The target is UPF0311 protein DL1_10880 from Pseudomonadota.

Target sequence: MTLYTSMPKIPLVLPTFEFTYDARVDLDPVRDLGPTPRGQRMIVPIRGGIFEGPQLRGRVLAGGADRQLYLSDGTVELDALYEMETEDGVVITVHNRVCLSPTGPDEVYAYSNVKFTVAQGRYDWLNTRQFIGTVERLHFEDPMDPKQVLIRVFMVT

Starting minibinder: SRAARIIRRFQAAKNELYREAAKVDGRYPAKLQYYLMQINLILVDLRRRIRTQPLTPADRRALRRFLEASKRRFERAKREVARRVAAARQ

Modelled complex:
């Protein structure tokens, strides 16, 4: 069958990524919230931290949390909602969502969608772009108490 | 290196437990699932470090503490999963 050879191809232009910031996020120990019709729930309170990137830096505010839902098929929905404050006093709401799915015996797919809400001004470009995030453990001593995680955020360009 | 072999063996044991846990209805405690996911993240990070350079003394201490902290909890998890698998076959 040669139908495919008669059709022109549309050029593929891949999106790229631009580093936006690193965040060291301080965590309280996980709390078990028990079963629900949607799955088992856990919460990891956020105590604070720092973030730094080429265009913004500041601190992570206490009072947010990573809200987790454990599904029957082994996937985990993570839904972190918290605020950061820039060094010049602008508060940014961060909504970091990921569905953790093991893709093989030695792998975890852990790329997140990161959405920002911030007032009109110096940082309002955060409202209108697409971002992805990654997570890394900074402390390995106790799997059940990470103490901190490293979150990196990249802008799709 | 010896550290790399230890990490690979622990990864294999963890993956076997993960596969056994998948045989049940997924209603096991969320803290067990949280634990397994944290183990995954730690092992991925440690393997990445080993590929880039030999382990520092700090990295060796971290690996040792990780293994010590995981020993009893991992064995408890294995027993719990085995119990649930056996119950599901009834």
């Amino acid at each position: 069958m040669t139908l495919y050879t008669s059709m022109p191809k549309i050029p593929l232009v891949l999106p790229t990524f631009e580093f936006t910031y690193d965040a060291r996020v301080d965590l309280d120990p996980v709390r078990d919230l028990g079963p629900t019709p949607r799955g088992q729930r856990m919460i990891v309170p956020i105590r604070g931290g720092i973030f730094e990137g080429p265009q913004l830096r500041g601190r992570v505010l206490a009072g947010g949390a990573d809200r987790q839902l454990y599904l029957s098929d082994g996937t985990v929905e993570l839904d972190a909602l918290y605020e950061m404050e820039t060094e010049d006093g602008v508060v940014i709401t961060v909504h970091n969502r990921v569905c953790l799915s093991p893709t093989g015996p030695d792998e975890v797919y852990a790329y997140s969608n990161v959405k920002f809400t911030v007032a009109q001004g110096r940082y309002d470009w955060l409202n209108t772009r697409q971002f992805i995030g990654t997570v890394e453990r900074l402390h390995f001593e106790d799997p059940m108490d990470p103490k901190q995680v490293l979150i990196r955020v990249f802008m799709v360009t | 290196s010896r550290a790399a072999r230890i990490i690979r063996r622990f990864q294999a044991a963890k993956n076997e437990l993960y596969r056994e846990a998948a045989k049940v209805d997924g209603r096991y405690p969320a803290k067990l699932q949280y634990y397994l996911m944290q183990i995954n993240l730690i092992l991925v990070d440690l393997r990445r470090r080993i590929r880039t350079q030999p382990l520092t003394p700090a990295d060796r201490r971290a690996l040792r503490r990780f293994l010590e902290a995981s020993k009893r909890r991992f064995e408890r998890a294995k027993r719990e999963v085995a119990r649930r698998v056996a119950a599901a076959r009834q």

All structures and changes in binding described here are predicted and scored by computer, not measured in the lab.

## Round 1: Q33V

Binder Gln33, in helix 2, rests against target Tyr70. With Q33V, the design scores far below the starting sequence, which remains the reference. The binder can no longer be placed reliably, perhaps because short, branched valine lacks glutamine's reach and polar tip.

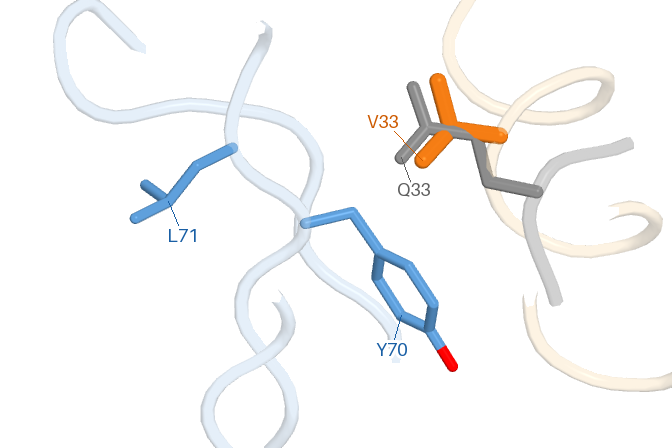
Q33V is shown with the old side chain in gray, the new one in orange, and target Tyr70 and Leu71 in blue. Throughout, dashed lines are the polar contacts of just the one model drawn; only those that persist from model to model count as bonds in the text.

## Round 2: A30S

Near the start of helix 2, binder Ala30 lies against target Gln40 and Met42. A30S makes the modelled interaction stronger, and this design becomes the reference. Serine only grazes Gln40, but binder Gln11 and Lys14 gain a hydrogen bond and a salt bridge, respectively, to target Asp106. A polar residue may suit this spot, though its own contacts do not explain the gain.

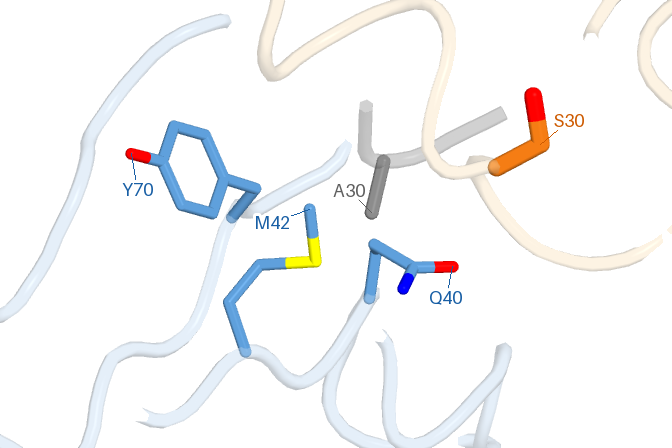
A30S is shown with target Gln40, Met42 and Tyr70.

## Round 3: R48K

Binder Arg48, in helix 2, forms a salt bridge with target Glu136. R48K leaves predicted affinity about level and is not kept. Lysine makes the same bridge, suggesting that either positive side chain serves.

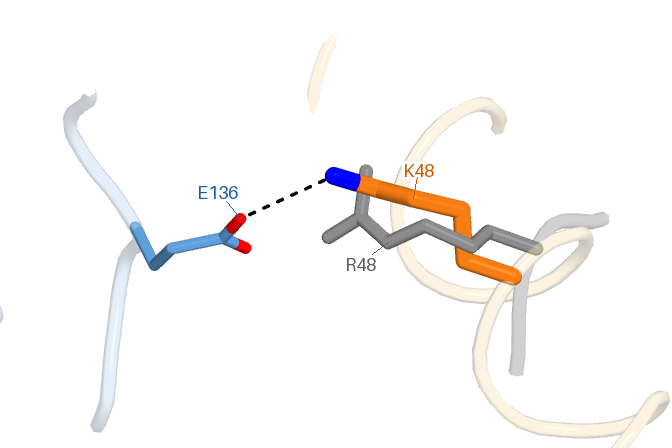
R48K is shown beside target Glu136.

## Round 4: Y28L

Tyr28, in a binder loop, contacts target Thr36 and Pro37. Y28L is far inferior by the score and is dropped. Leucine finds no lasting partner, the binder shifts, and its Gln11 and Lys14 lose their links to target Asp106. The position may need a longer side chain with a polar end.

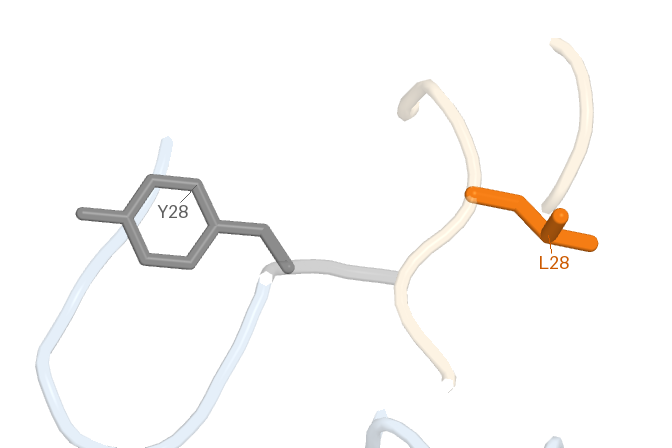
Y28L is shown with the old binder laid onto the new pose and no target residue close enough to draw.

## Round 5: Q38Y

Binder Gln38, in helix 2, hydrogen bonds to target Tyr70 and Arg137. Predicted affinity is much lower with Q38Y, so the reference stands. No dependable binding arrangement emerges, possibly because a rigid ring cannot fit where the slender amide made its bonds.

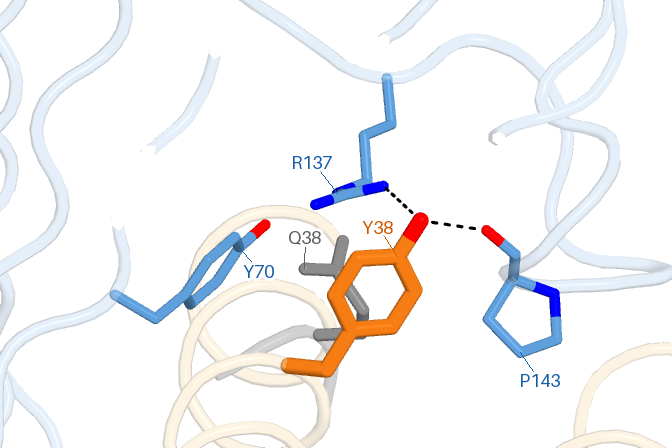
Q38Y is shown with target Tyr70, Arg137 and Pro143.

## Round 6: S30L

S30L replaces the binder serine that lightly brushes target Gln40. The modelled interaction gets much weaker, and serine stays. Leucine reaches target Gly39 and Ser72, but binder Tyr28 and Pro29 lose contacts with target Thr36, Pro37 and Gly39. Its branched, nonpolar bulk may displace the neighboring loop.

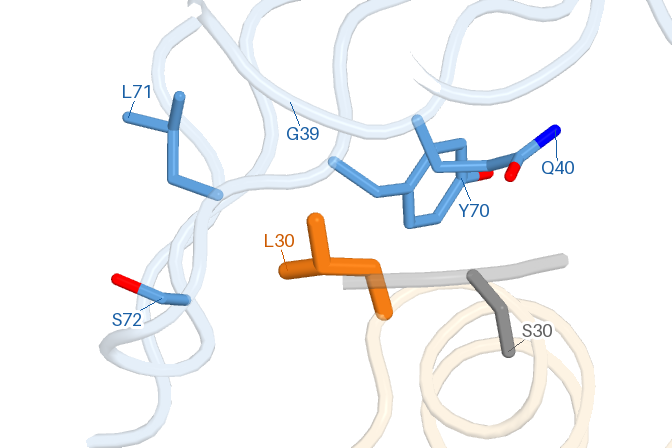
S30L is shown with target Gly39, Gln40, Tyr70, Leu71 and Ser72.

## Round 7: Y28R/E75L/K78T

Binder Tyr28 lies against target Thr36 and Pro37, while Glu75 and Lys78, in binder helix 3, have no consistent target partner. Y28R/E75L/K78T scores far above the reference and replaces it.

Arg28 hydrogen bonds to target Gln40, Leu75 meets target Pro105, and Thr78 makes no regular contact. The binder also shifts, so that in helix 1 its Arg9 bonds to the backbone of target Glu141 and its Phe10 and Ala13 meet target Pro143. This new seating may explain the gain, but no single change can be credited.

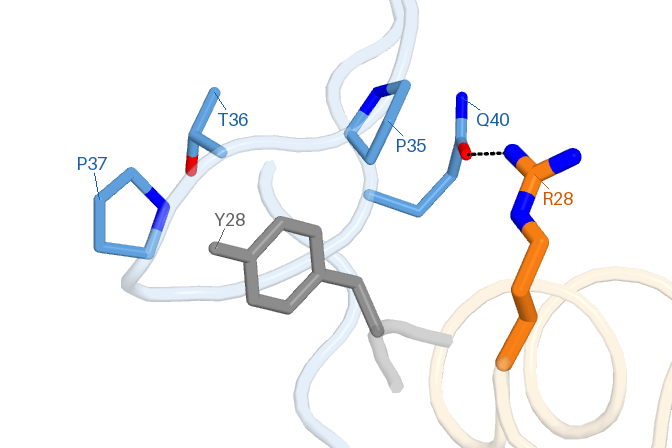
Y28R is shown with target Pro35, Thr36, Pro37 and Gln40.

## Round 8: F74Y

Binder Phe74, in helix 3, sits against target Pro105. F74Y scores about even with the reference and is not adopted. Tyrosine keeps that contact while others rearrange, so the ring probably matters more than the added hydroxyl.

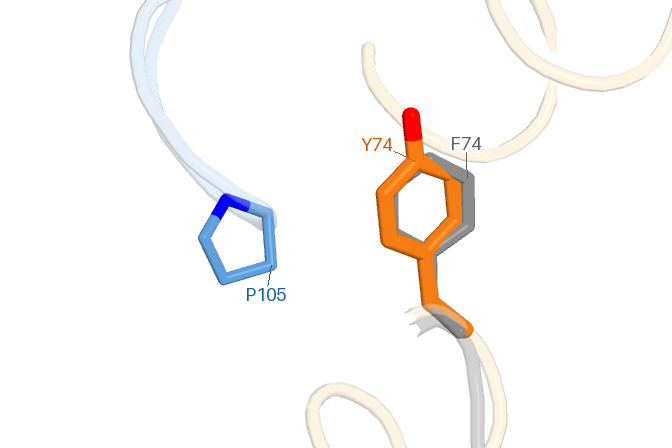
F74Y is shown beside target Pro105.

## Round 9: A13M

Binder Ala13, in helix 1, nestles against target Pro143 and Met144. A13M gives much lower predicted affinity and is discarded. Methionine holds no target contact, and the binder shifts, with helix 1 trading contacts around target Pro143 for Pro105 and Asp106. The close approach probably leaves no room for a long side chain.

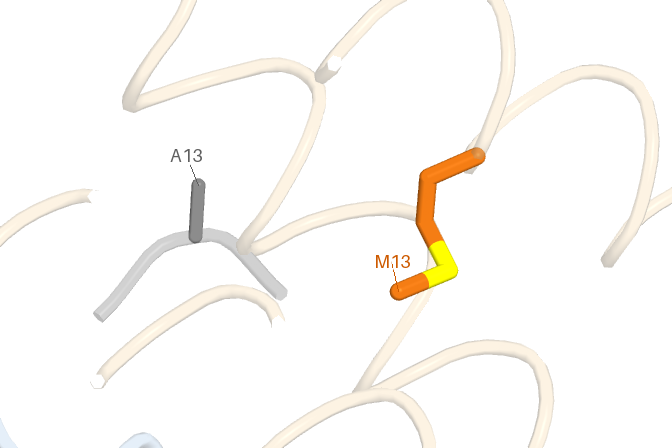
A13M is shown with the old binder overlaid on the new pose and no target residue near enough to draw.

## Round 10: I42L/R49I/L75A

Binder Ile42 touches target Pro143, binder Arg49 engages target Phe140 and Glu141, and binder Leu75 meets target Pro105. With I42L/R49I/L75A the modelled interaction is about as strong, and the reference is retained. Leu42 still reaches Pro143, Ile49 only skims Glu141, and Ala75 loses contact. New packing by binder Leu41 and Val44 may compensate, or the lost contacts may matter little.

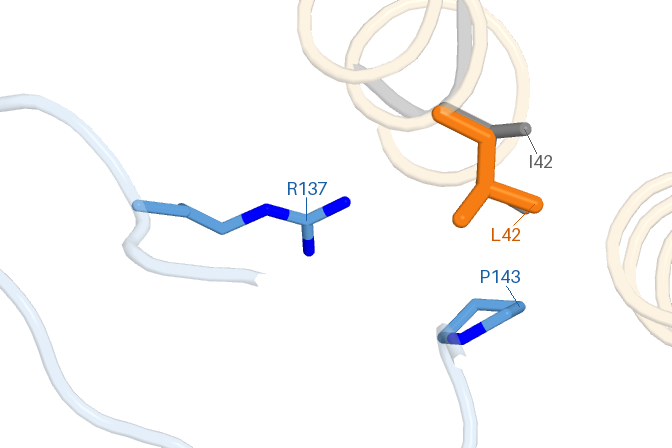
I42L is shown with target Arg137 and Pro143.

## Round 11: R9M/S30Y/K71Y

Binder Arg9 and Lys71, in helices 1 and 3, form salt bridges with target Glu141 and Asp106, respectively. Binder Ser30 now hydrogen bonds to the backbone of target Tyr70 and Ser72. R9M/S30Y/K71Y scores far below the reference and is set aside. In the shifted pose, Met9 and Tyr71 lack stable partners and Tyr30 hardly reaches target Asp32. Lost charges, the bulky ring at position 30, or both could be responsible.

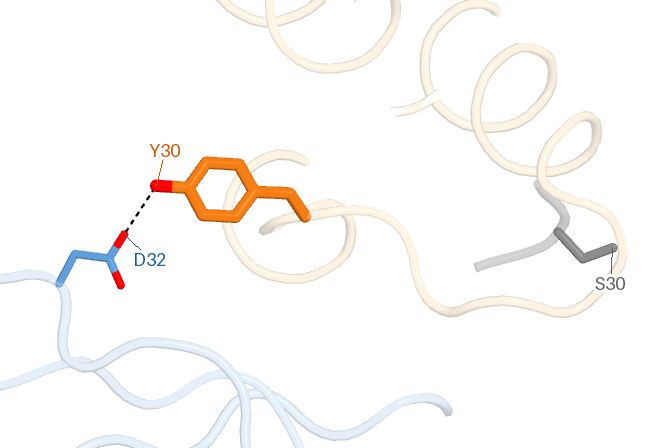
S30Y is shown with target Asp32, with the old binder laid onto the new pose.

## Round 12: V44N

Binder Val44, in helix 2, contacts target Asp106 and Val108. Predicted affinity is essentially unchanged by V44N, which is not carried forward. Asparagine hydrogen bonds to the Asp106 backbone, plausibly an even exchange for the lost packing.

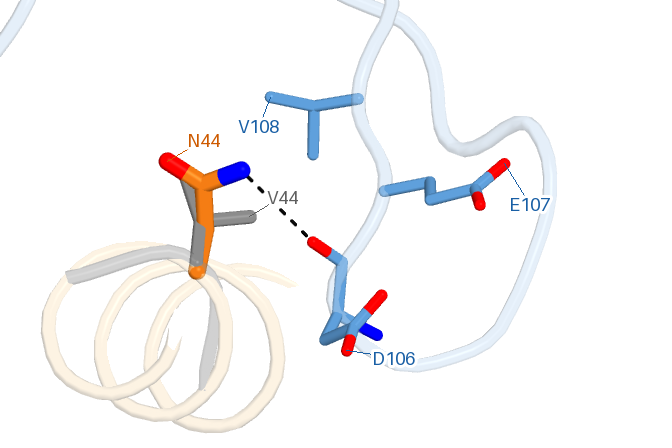
V44N is shown with target Asp106, Glu107 and Val108.

## Round 13: A13G/E16L/N40D

Binder Ala13 rests on target Pro143 and Met144, and binder Glu16 just brushes Met144. In helix 2, binder Asn40 bonds to the backbone of target Gly104 and Asp106 and touches Val108. A13G/E16L/N40D is far inferior by the score, so the reference holds.

The binder adopts a different pose, with Gly13 and Leu16 disengaged and Asp40 keeping only the Val108 contact. Aspartate cannot donate asparagine's hydrogen bonds, and glycine may loosen helix 1, but these effects cannot be separated.

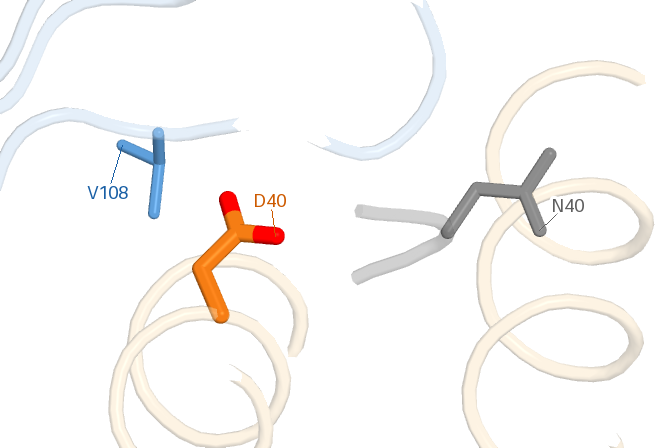
N40D is shown with target Val108, with the old binder overlaid on the new pose.

## Round 14: R48V

Binder Arg48 lies along target Glu136 and pairs with its charge. R48V makes the modelled interaction much weaker and is rejected. Valine has no lasting target contact, and the binder shifts, losing helix 1 contacts with target Glu141 and Pro143. Since lysine was tolerated earlier, the salt bridge probably helps hold the pose.

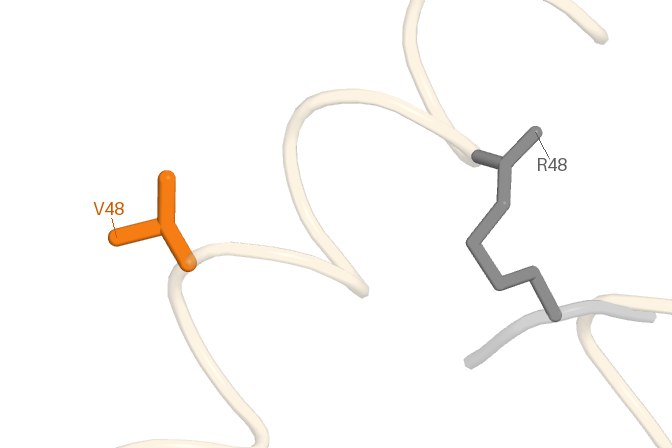
R48V is shown with the old binder laid onto the new pose and no target residue within drawing range.

## Round 15: F10K

Binder Phe10, in helix 1, leans on target Pro143. F10K is comparable by the score, and phenylalanine stays. Lysine only grazes target Phe140, while binder Glu16 and Leu17 take up contact with Pro143, which may cover for the missing ring.

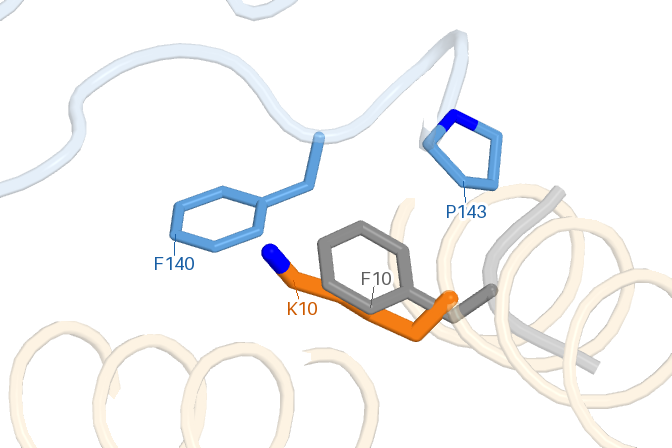
F10K is shown with target Phe140 and Pro143.

## Round 16: S30E

Binder Ser30 touches target Gly39 and Gln40 and bonds to the backbone of Tyr70 and Ser72. S30E leaves predicted affinity much the same and is not kept. Glutamate loses those bonds but lies against all of these residues and target Leu71. Size alone therefore seems not to explain the leucine result, and polarity or flexibility may matter more.

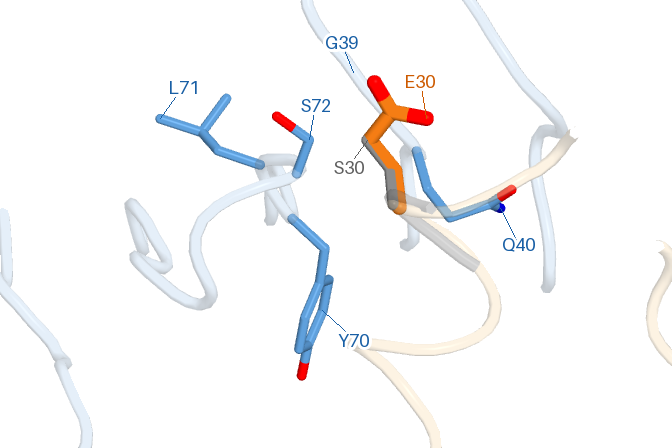
S30E is shown with target Gly39, Gln40, Tyr70, Leu71 and Ser72.

## Round 17: R48K

R48K is now tried on the current reference, where binder Arg48 still pairs with target Glu136. The two designs score about alike, and arginine stays. Lysine again preserves the salt bridge, supporting the inference that a long, positive side chain is what counts.

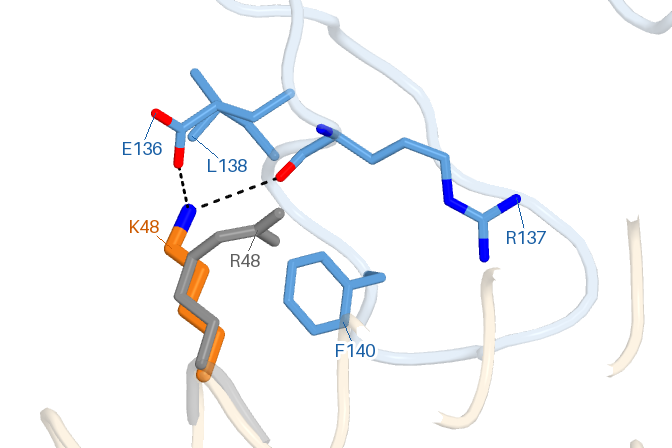
R48K is shown with target Glu136, Arg137, Leu138 and Phe140.

## What the predictions favor

The best design overall comes from round 7. It carries Y28R/A30S/E75L/K78T, scores far above the start and has a confidently predicted interface.

Final sequence: SRAARIIRRFQAAKNELYREAAKVDGRRPSKLQYYLMQINLILVDLRRRIRTQPLTPADRRALRRFLEASKRRFLRATREVARRVAAARQ

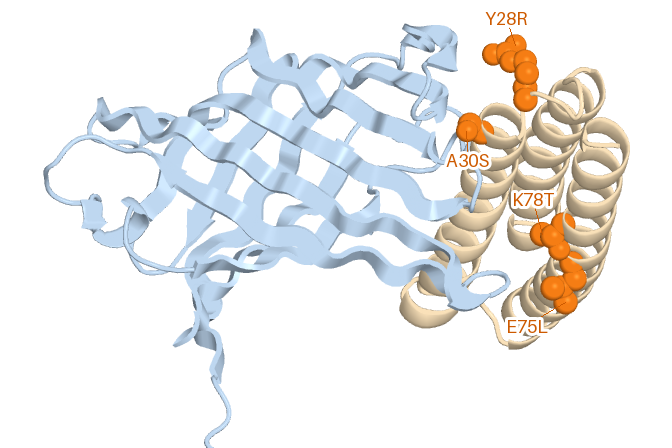
The final complex is shown with the target in pale blue, the binder in pale orange and the side chains that differ from the start as orange spheres.

Binder helix 2 carries most of the modelled interface. Its Tyr34 and Met37 cover a largely nonpolar target surface that includes Met42, Tyr70, Leu100 and Val108, although neither was varied. The predictions favor glutamine at binder positions 33 and 38, a polar serine or glutamate at 30, and arginine or lysine at 48, facing target Glu136.

On the flanks, they favor a small alanine at binder position 13 against target Pro143 and Met144, and accept either phenylalanine or tyrosine at 74 against target Pro105. Binder Arg9, Arg28, Asn40 and Lys71 add polar contacts, though their value was never isolated. Binder positions 10, 42, 44, 49 and 75 tolerate the replacements tried.

The predictions argue against removing the positive charge at binder position 48, and against leucine at 28 or 30, valine at 33, tyrosine at 38 and methionine at 13.